The target is a DUF3168 domain-containing protein from Actinomyces sp., possibly just one domain of it.

Target sequence: MNAITQTRKLVQSRLREAELRAVDYEPDRLSTPQVVIGAGSPYLQQGETFSTDTLNLRLVCIAQNGPDYQVQRDIDEMIIKVTDVLAGIPQVQTYQVNAPMTLVAENFTAPAVEITTTITIERT

Starting antibody Fv, numbered sequentially along each chain (H: marks heavy, L: marks light, and target residues have no prefix): VH: EVQLLESGPGLVKPSQTLSLTCTVSGGSVSTGGYLWSWIRQHPGKGLEWIGYISHSGRTHYNPSLKSRVAMSVDTSKNQFSLTLSSVTAADTAVYYCARLHTLEFGDHIWGQGTLVTVSS VL: DIQMTQSPSSLSASVGDRVTIACRASQSIFYSLNWYQQKPGKAPKLLIYAVSNLQSGVPSRFSGSGSGTDFTLTISSVRPEDFATYFCQQLRKRPWTFGQGTKVDIK

Co-folded model of the target and the binder:
Amino acid sequence: MNAITQTRKLVQSRLREAELRAVDYEPDRLSTPQVVIGAGSPYLQQGETFSTDTLNLRLVCIAQNGPDYQVQRDIDEMIIKVTDVLAGIPQVQTYQVNAPMTLVAENFTAPAVEITTTITIERT
Amino acid sequence: EVQLLESGPGLVKPSQTLSLTCTVSGGSVSTGGYLWSWIRQHPGKGLEWIGYISHSGRTHYNPSLKSRVAMSVDTSKNQFSLTLSSVTAADTAVYYCARLHTLEFGDHIWGQGTLVTVSS
Amino acid sequence: DIQMTQSPSSLSASVGDRVTIACRASQSIFYSLNWYQQKPGKAPKLLIYAVSNLQSGVPSRFSGSGSGTDFTLTISSVRPEDFATYFCQQLRKRPWTFGQGTKVDIK
């Protein structure tokens, strides 16, 4: 299993330990609530040392639809849980929470927030 | 680079069916995660969302047009299409096709638009 | 359906003026609001998504604010190339709806 796959699985398992429904992006299987693990842009960059690279991930936190008050509460809770998980992963360099917006899926729309993160991975 | 181009007749008579096709280049209508959309703009006025179709053929239409609209995907020609039945002068507009991404919130691609005039 | 109302319908501004365009939703749309710029003969161009996020390549003189039902697009110091019509759009609930537009003319 390559270093990118290992890192994505690490993030997924840690989110699941925090009781979040963490999945890889699969456009036909989106649901709510969940955290979708997607590729960042740029996805992979050369790291600061010759033996490391920088992996960028997008974590899209999708909330269940409801009244705005409950949606805001649920989104804020997901943000705290996800950022706490990321803060506990030593390889994570940074993360950023972007403003909430609407995810437009094939069968539904739902409130969402994007959390981007930068993670150091080993080349060998 | 993905590009969208609308094609179809510029003049349609009242009560006929308007048919438009959007040709996709630099990408595929079969790719999941996109909503292949139609929007129209009435002369000198606002924009109206018509609906979208997914790569799997699932559709969602504006309720105001639902009884008259149909959309389809042709993967062999890399196209998606719009039909609007029983047109009137109120359907005169510039018609745009667009691609929206379900996760990349700023990933919007619009065609150049094609004017359709409904007149006797 | 959620109705989107823009004000003003048109305005004139001198280069360097601060321009403010308002958009009001008939019910709360949370943060699900986009702003578009349209120049004559062109398709609409996404400027801002989710109230305040600038699209790549959009100058920093454009900004968005608001939440719930009341939203604002601001051009801090208008340029000649900002002559256009501006639309807001809600994406909270289908059918997705647009404001009627605000035409900005440069004096």
């Amino acid at each position: 299993m390559n270093a990118i796959t290992q890192t994505r699985k690490l993030v997924q398992s840690r989110l699941r330990e925090a009781e979040l429904r963490a999945v890889d992006y699969e456009p036909d299987r989106l649901s709510t609530p969940q955290v979708v693990i997607g590729a960042g842009s740029p996805y992979l960059q050369q790291g600061e040392t010759f033996s490391t690279d920088t992996l960028n991930l997008r974590l899209v936190c999708i909330a269940q639809n409801g009244p705005d008050y409950q949606v805001q509460r649920d989104i804020d809770e997901m943000i705290i849980k996800v950022t706490d998980v990321l803060a506990g992963i030593p390889q994570v360099q940074t993360y950023q929470v972007n403003a909430p917006m609407t995810l437009v899926a094939e069968n539904f729309t739902a409130p969402a927030v994007e959390i981007t993160t930068t993670i150091t991975i080993e080349r060998t | 680079e993905v590009q969208l181009l609308e094609s179809g007749p510029g003049l349609v008579k009242p009560s006929q069916t308007l048919s438009l096709t959007c040709t996709v280049s630099g990408g595929s209508v079969s790719t999941g995660g996109y909503l292949w959309s139609w929007i129209r703009q009435h002369p000198g006025k606002g924009l109206e969302w018509i609906g979208y179709i997914s790569h799997s053929g699932r559709t969602h239409y504006n309720p105001s047009l639902k009884s008259r609209v149909a959309m389809s995907v042709d993967t062999s020609k890399n196209q998606f299409s719009l039909t609007l039945s029983s047109v009137t002068a109120a359907d005169t507009a510039v018609y745009y096709c667009a691609r929206l991404h379900t996760l990349e919130f700023g990933d919007h691609i619009w065609g150049q638009g094609t004017l359709v005039t409904v007149s006797s | 359906d959620i109705q989107m109302t823009q004000s003003p319908s048109s305005l004139s501004a001198s280069v360097g003026d601060r321009v403010t365009i308002a958009c009001r939703a008939s019910q709360s749309i949370f943060y699900s609001l986009n702003w578009y710029q349209q120049k004559p003969g062109k398709a609409p161009k996404l400027l801002i998504y989710a109230v305040s996020n600038l699209q790549s390549g959009v100058p920093s003189r454009f900004s968005g604010s608001g939440s719930g039902t009341d939203f604002t697009l601001t051009i801090s110091s208008v340029r000649p190339e900002d002559f256009a019509t501006y639309f807001c759009q809600q994406l909270r609930k289908r059918p997705w709806t647009f404001g009627q537009g605000t035409k900005v003319d440069i004096k």

Every structure and outcome here is a computer prediction, and none has been measured in a laboratory.

## Design 1: across the heavy loops

What happens with H:G32R, H:S54L, H:T102V and H:F105L? At the start, H:G32 grazes P27, H:S54 hydrogen-bonds to E106, H:T102 rests against V104 and A105, and H:F105 covers M101 and L103.

Predicted binding is far weaker, and no reliable pose emerges. Leucine cannot keep serine's side-chain hydrogen bond, but any of the four changes could be responsible.

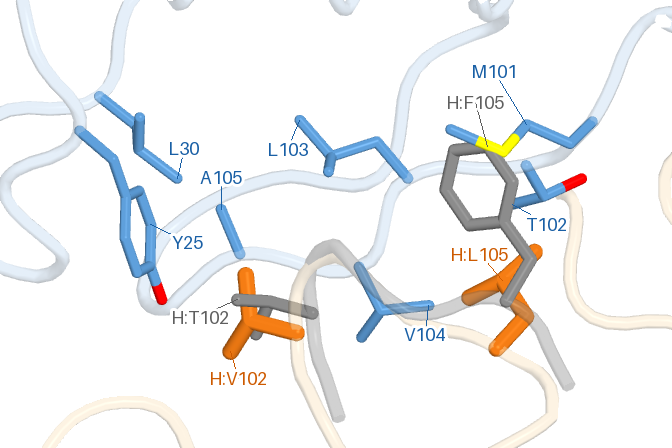
H:T102V and H:F105L near M101, L103 and V104, with old side chains gray, new ones orange and target residues blue. Each close-up shows one of several predicted models, with close polar atoms joined by dashes; the description keeps to bonds found in a majority of the models.

## Design 2: proline in CDR-L1

L:S32 hydrogen-bonds to T102, on a target strand. What does L:S32P do?

It makes a much poorer predicted binder, with no dependable placement. Proline lacks both a hydroxyl and a backbone NH, and its ring may distort the loop beside T102.

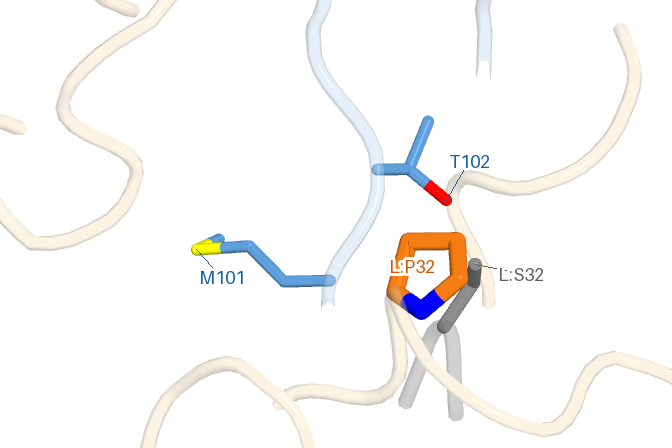
L:S32P beside M101 and T102, with the variant laid onto the earlier pose.

## Design 3: CDR-H2 and the light loops

How about H:Y52I, L:S32R and L:S52A? Besides the L:S32 bond to T102, these involve only glancing contacts: H:Y52 with A105 and E106, and L:S52 with A99.

Again predicted binding is far weaker and the pose uncertain. Arginine may be too bulky beside T102, though its effect is not isolated.

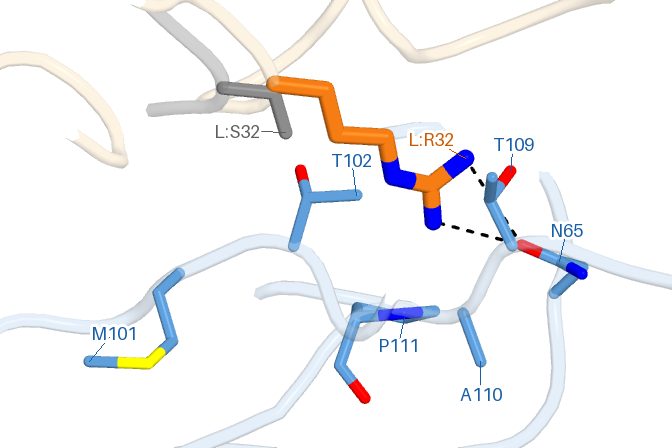
L:S32R near N65, T102 and T109.

## Design 4: facing a loop and a helix

What follows from H:S54A, H:R58L and L:F30Y? H:S54 bonds to E106, H:R58 lies against E106 and N107, and L:F30 meets P100 and helix residues V71, Q72 and I75.

This is a poorer predicted binder. Both heavy positions keep their packing, but alanine loses the E106 hydrogen bond, while H:H55 gains one. The tyrosine no longer contacts I75. Either loss could contribute.

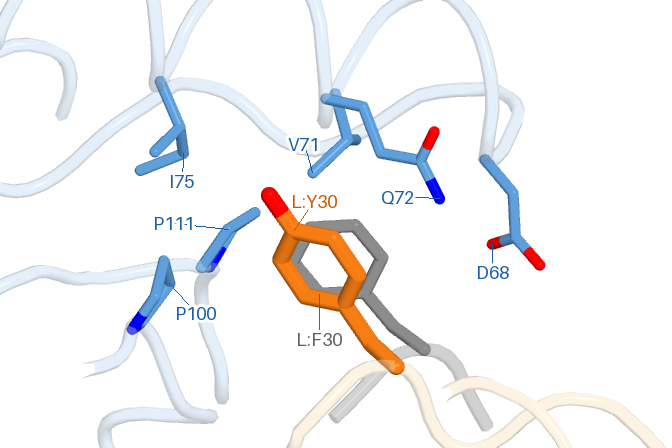
L:F30Y among V71, Q72, I75 and P100.

## Design 5: smaller side chains

What comes of H:T31S, H:E104D, H:F105P and L:Y31A? H:T31 has no steady contact, H:E104 forms a salt bridge with target R58, H:F105 covers M101 and L103, and L:Y31 leans on P100.

Predicted binding is about the same, so the start remains the working design. Aspartate keeps the salt bridge, proline retains only M101, and alanine just brushes the target. A new bond from H:Y52 to the E106 backbone, plus H:L100 and L:L91 against V104, may compensate.

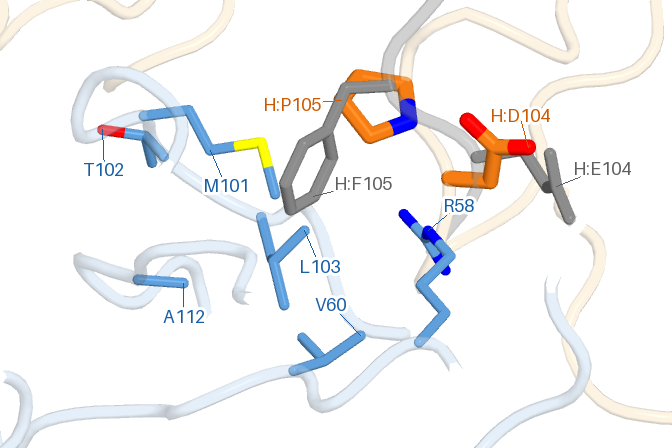
H:F105P and H:E104D near target R58, M101 and L103.

## Design 6: both CDR3 loops

How do H:T102S, L:R92Y and L:R94K fare? H:T102 sits against V104 and A105, L:R92 hydrogen-bonds to N65, and L:R94 skims A105 and T109.

They give a far poorer predicted binder that cannot be placed reliably. Losing the arginine that reaches N65 is one possible cause.

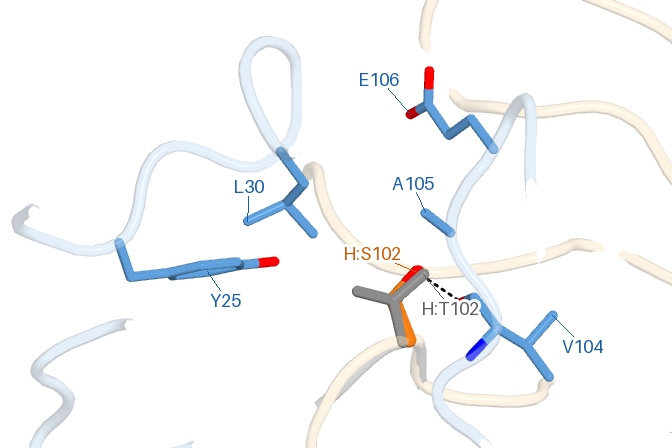
H:T102S near V104, A105 and E106.

## Design 7: CDR-H3 with CDR-L1

What if H:T102S comes with H:F105I, L:Y31A and L:S32N? The old residues line one stretch of target, touching V104 and A105, M101 and L103, P100, and T102, respectively.

Predicted binding is much weaker, with no trustworthy pose. As in designs 2 and 3, something larger replaces L:S32, which suggests limited room there.

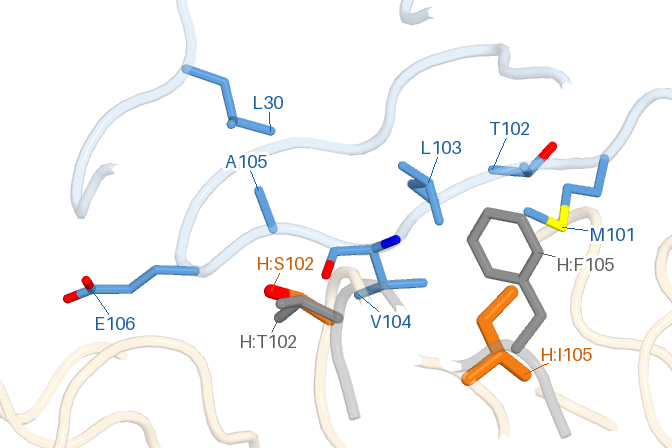
H:T102S and H:F105I along the stretch from M101 to E106.

## Design 8: around the target strand

And if H:T102S comes with L:Y31V, L:Q55K and L:W96F? H:T102 and L:W96 both touch V104, L:Y31 meets P100, and L:Q55 has no steady contact.

Predicted binding is stronger, and all four changes enter the working design. H:S102 hydrogen-bonds to the V104 backbone, L:V31 touches P100 and M101, and L:F96 touches V104 and T109, while L:K55 still lacks a partner. Elsewhere, H:Y52 bonds to the E106 backbone, H:H60 bonds to N107 and H:L100 meets V104, although H:S56 releases E106 and H:R58 leaves N107. Smaller side chains may let the strand settle closer, but no single change can take the credit.

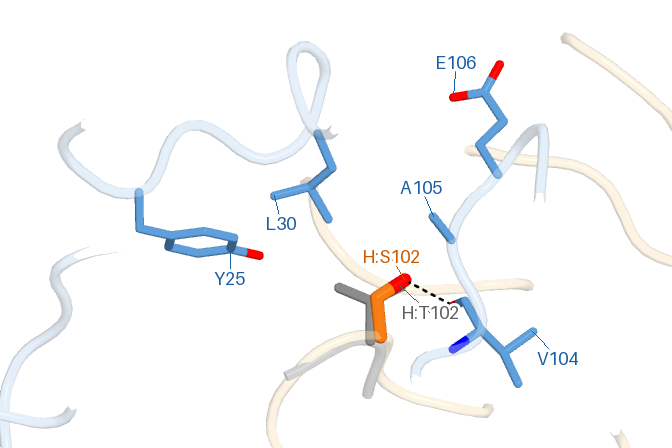
H:T102S beside V104 and A105.

## Design 9: CDR-H2 and the light-chain packing

What is the effect of H:S54G, L:F30L, L:L91R and L:F96Y? H:S54 bonds to E106, L:F30 nestles against the helix, P100 and P111, and both L:L91 and L:F96 contact V104.

The result is a far poorer predicted binder with a shifted pose. Leucine finds no steady contact, glycine and arginine only graze the target, and tyrosine keeps V104 but not T109. H:R58 also loses its salt bridge to E106. Removing the ring at the helix and putting charge beside V104 are both plausible causes.

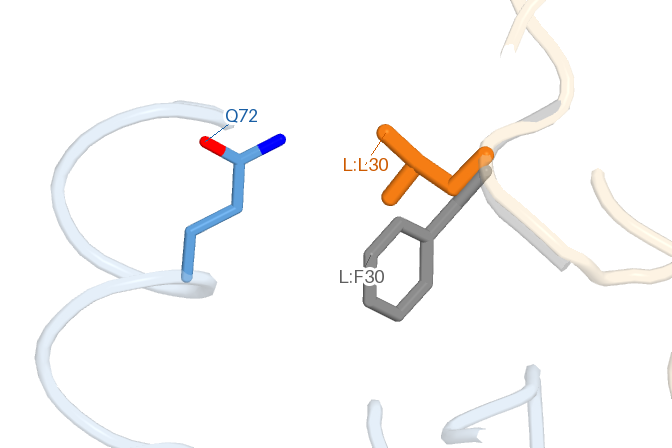
L:F30L near Q72, with the old binder laid onto the new pose.

## Design 10: lysine in CDR-L3

L:F96 presses against V104 and T109. What does L:F96K do alone?

Predicted binding is weaker. Lysine scarcely reaches either residue, and L:R92 trades its backbone bond to T109 for a salt bridge with D68. A flexible, charged chain probably covers V104 less well than a nonpolar ring.

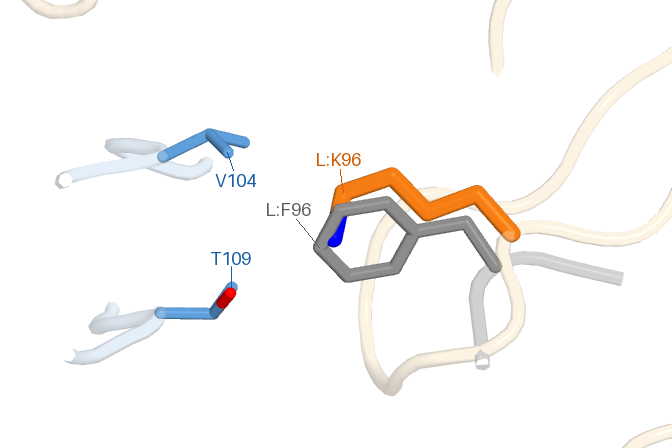
L:F96K beside V104 and T109.

## Design 11: changes in four loops

What about H:G33M, H:Y52S, L:V31I and L:R92H? H:G33 grazes Y25 and P27, H:Y52 bonds to the A105 and E106 backbone, L:V31 touches P100 and M101, and L:R92 bonds to N65 and T109.

Predicted binding is far weaker, and no reliable pose is available to explain why. Design 6 also replaces L:R92, which hints that this arginine matters.

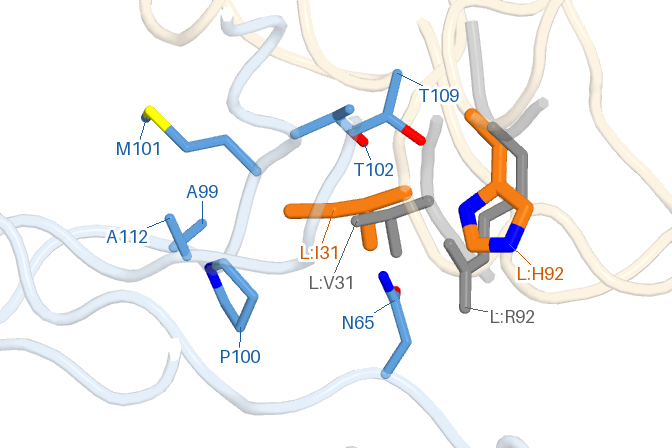
L:V31I and L:R92H near N65, P100, M101 and T109, with the variant laid onto the earlier pose.

## Design 12: asparagine in CDR-H2

H:H60 hydrogen-bonds to N107 and the E106 backbone. How does H:H60N compare?

Predicted binding is essentially unchanged, and the working design keeps histidine. Asparagine holds only the backbone bond, so the N107 bond appears dispensable.

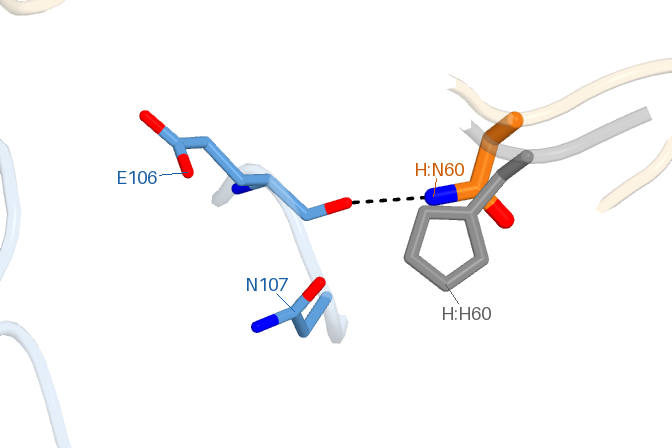
H:H60N beside E106 and N107.

## Design 13: serine in CDR-L3

What does L:K93S do, where lysine brushes T109?

It leaves predicted binding about level and is not carried forward. Serine touches T109 just as lightly, suggesting a peripheral position. Next door, L:R92 exchanges its N65 bond for a salt bridge with D68.

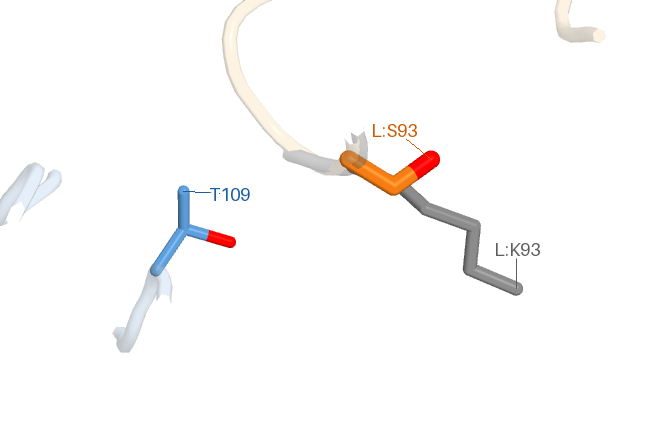
L:K93S beside T109.

## Design 14: arginine in CDR-H2

H:S54 sits against E106 and hydrogen-bonds to it. What happens with H:S54R?

This is a much poorer predicted binder. Arginine bonds to the A105 backbone instead of pairing with E106. H:L35 and H:Y52 lose contacts with E106, and H:E104 ends up near the like-charged E114. Despite its complementary charge, arginine seems too long for a site that serine fits.

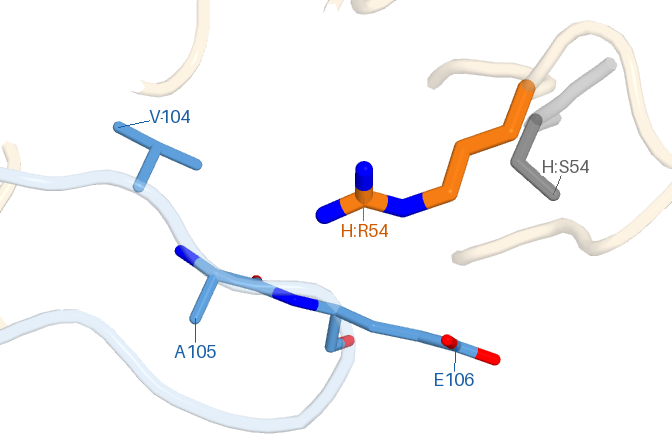
H:S54R near V104, A105 and E106.

## Design 15: methionine in CDR-H2

What does H:Y52M do, where tyrosine rests on E106 and bonds to the A105 and E106 backbone?

It yields a better predicted binder, which becomes the working design. Methionine merely grazes V104, so its own contacts do not explain the gain. Other residues may settle more favorably: H:L35 reaches A105, H:R58 reaches N107 and L:R92 pairs with D68, although H:H60 loses N107 and L:F30 loses D68.

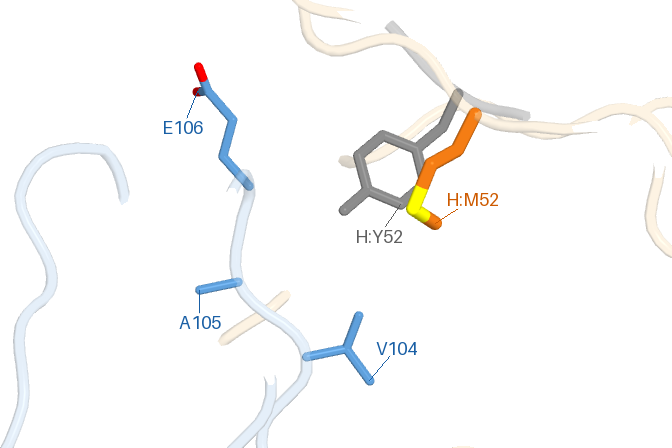
H:Y52M near V104, A105 and E106.

## Design 16: along T102 to E106

What do H:H60N, L:S32G and L:L91I do together? H:H60 bonds to the E106 backbone, L:S32 bonds to T102, and L:L91 touches V104.

Predicted binding is stronger, and all three join the working design. Asparagine keeps the backbone bond, glycine bonds to T102 through its own backbone, and isoleucine spans T102 and V104. H:M52 now lies against V104, and L:Y49 and L:N53 against M101, while L:R92 loses its D68 salt bridge. The combination probably allows a closer fit along the strand.

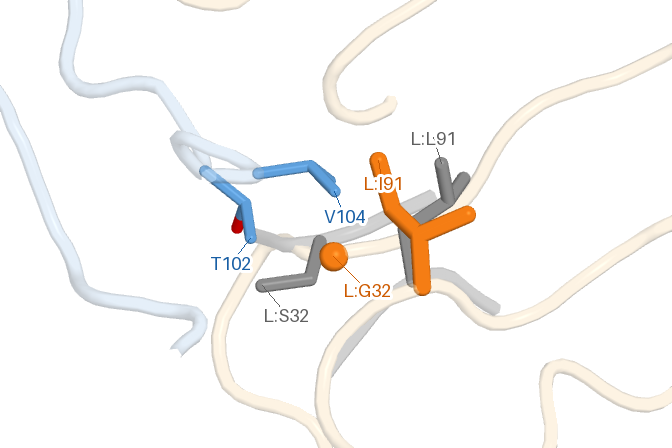
L:L91I and L:S32G beside T102 and V104.

## What does this target want from a binder?

Design 16 is the best overall, with a confidently modelled interface and far stronger predicted binding than the start. It carries H:Y52M, H:H60N, H:T102S, L:Y31V, L:S32G, L:Q55K, L:L91I and L:W96F.

Final sequence: VH: EVQLLESGPGLVKPSQTLSLTCTVSGGSVSTGGYLWSWIRQHPGKGLEWIGMISHSGRTNYNPSLKSRVAMSVDTSKNQFSLTLSSVTAADTAVYYCARLHSLEFGDHIWGQGTLVTVSS VL: DIQMTQSPSSLSASVGDRVTIACRASQSIFVGLNWYQQKPGKAPKLLIYAVSNLKSGVPSRFSGSGSGTDFTLTISSVRPEDFATYFCQQIRKRPFTFGQGTKVDIK

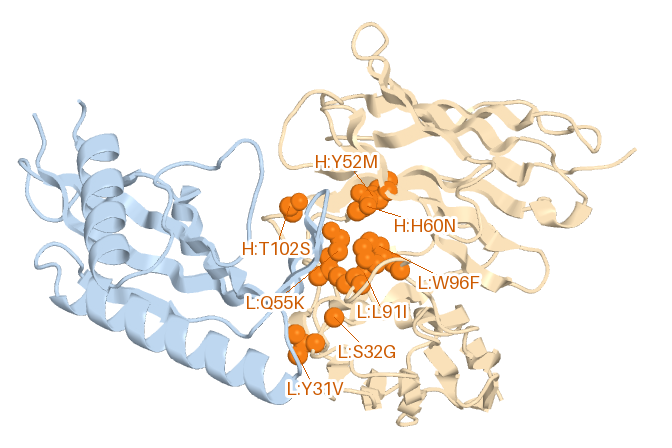
The final complex, with the target pale blue, the binder pale orange and side chains that differ from the start as orange spheres.

The predictions favor nonpolar cover along the strand from M101 to A105. H:L35, H:M52, H:L100, L:I91 and L:F96 surround V104, while L:V31 and H:F105 cover M101. Nearby, the phenyl ring of L:F30 lies against the helix.

Small residues suit the close hydrogen bonds: L:G32 to T102, H:S102 to the V104 backbone and H:S54 to E106. Histidine or asparagine at H:60 serves the E106 backbone. The favored designs also keep an acid at H:104 for target R58, and arginines at H:58 and L:92 near E106 and N65.

The clearest things to avoid are proline at L:32, arginine at H:54 and lysine at L:96, each of which weakens predicted binding alone. Other large residues at L:32, charge at L:91 and replacements for L:F30 or L:R92 also look unfavorable, though that evidence comes only from combined changes.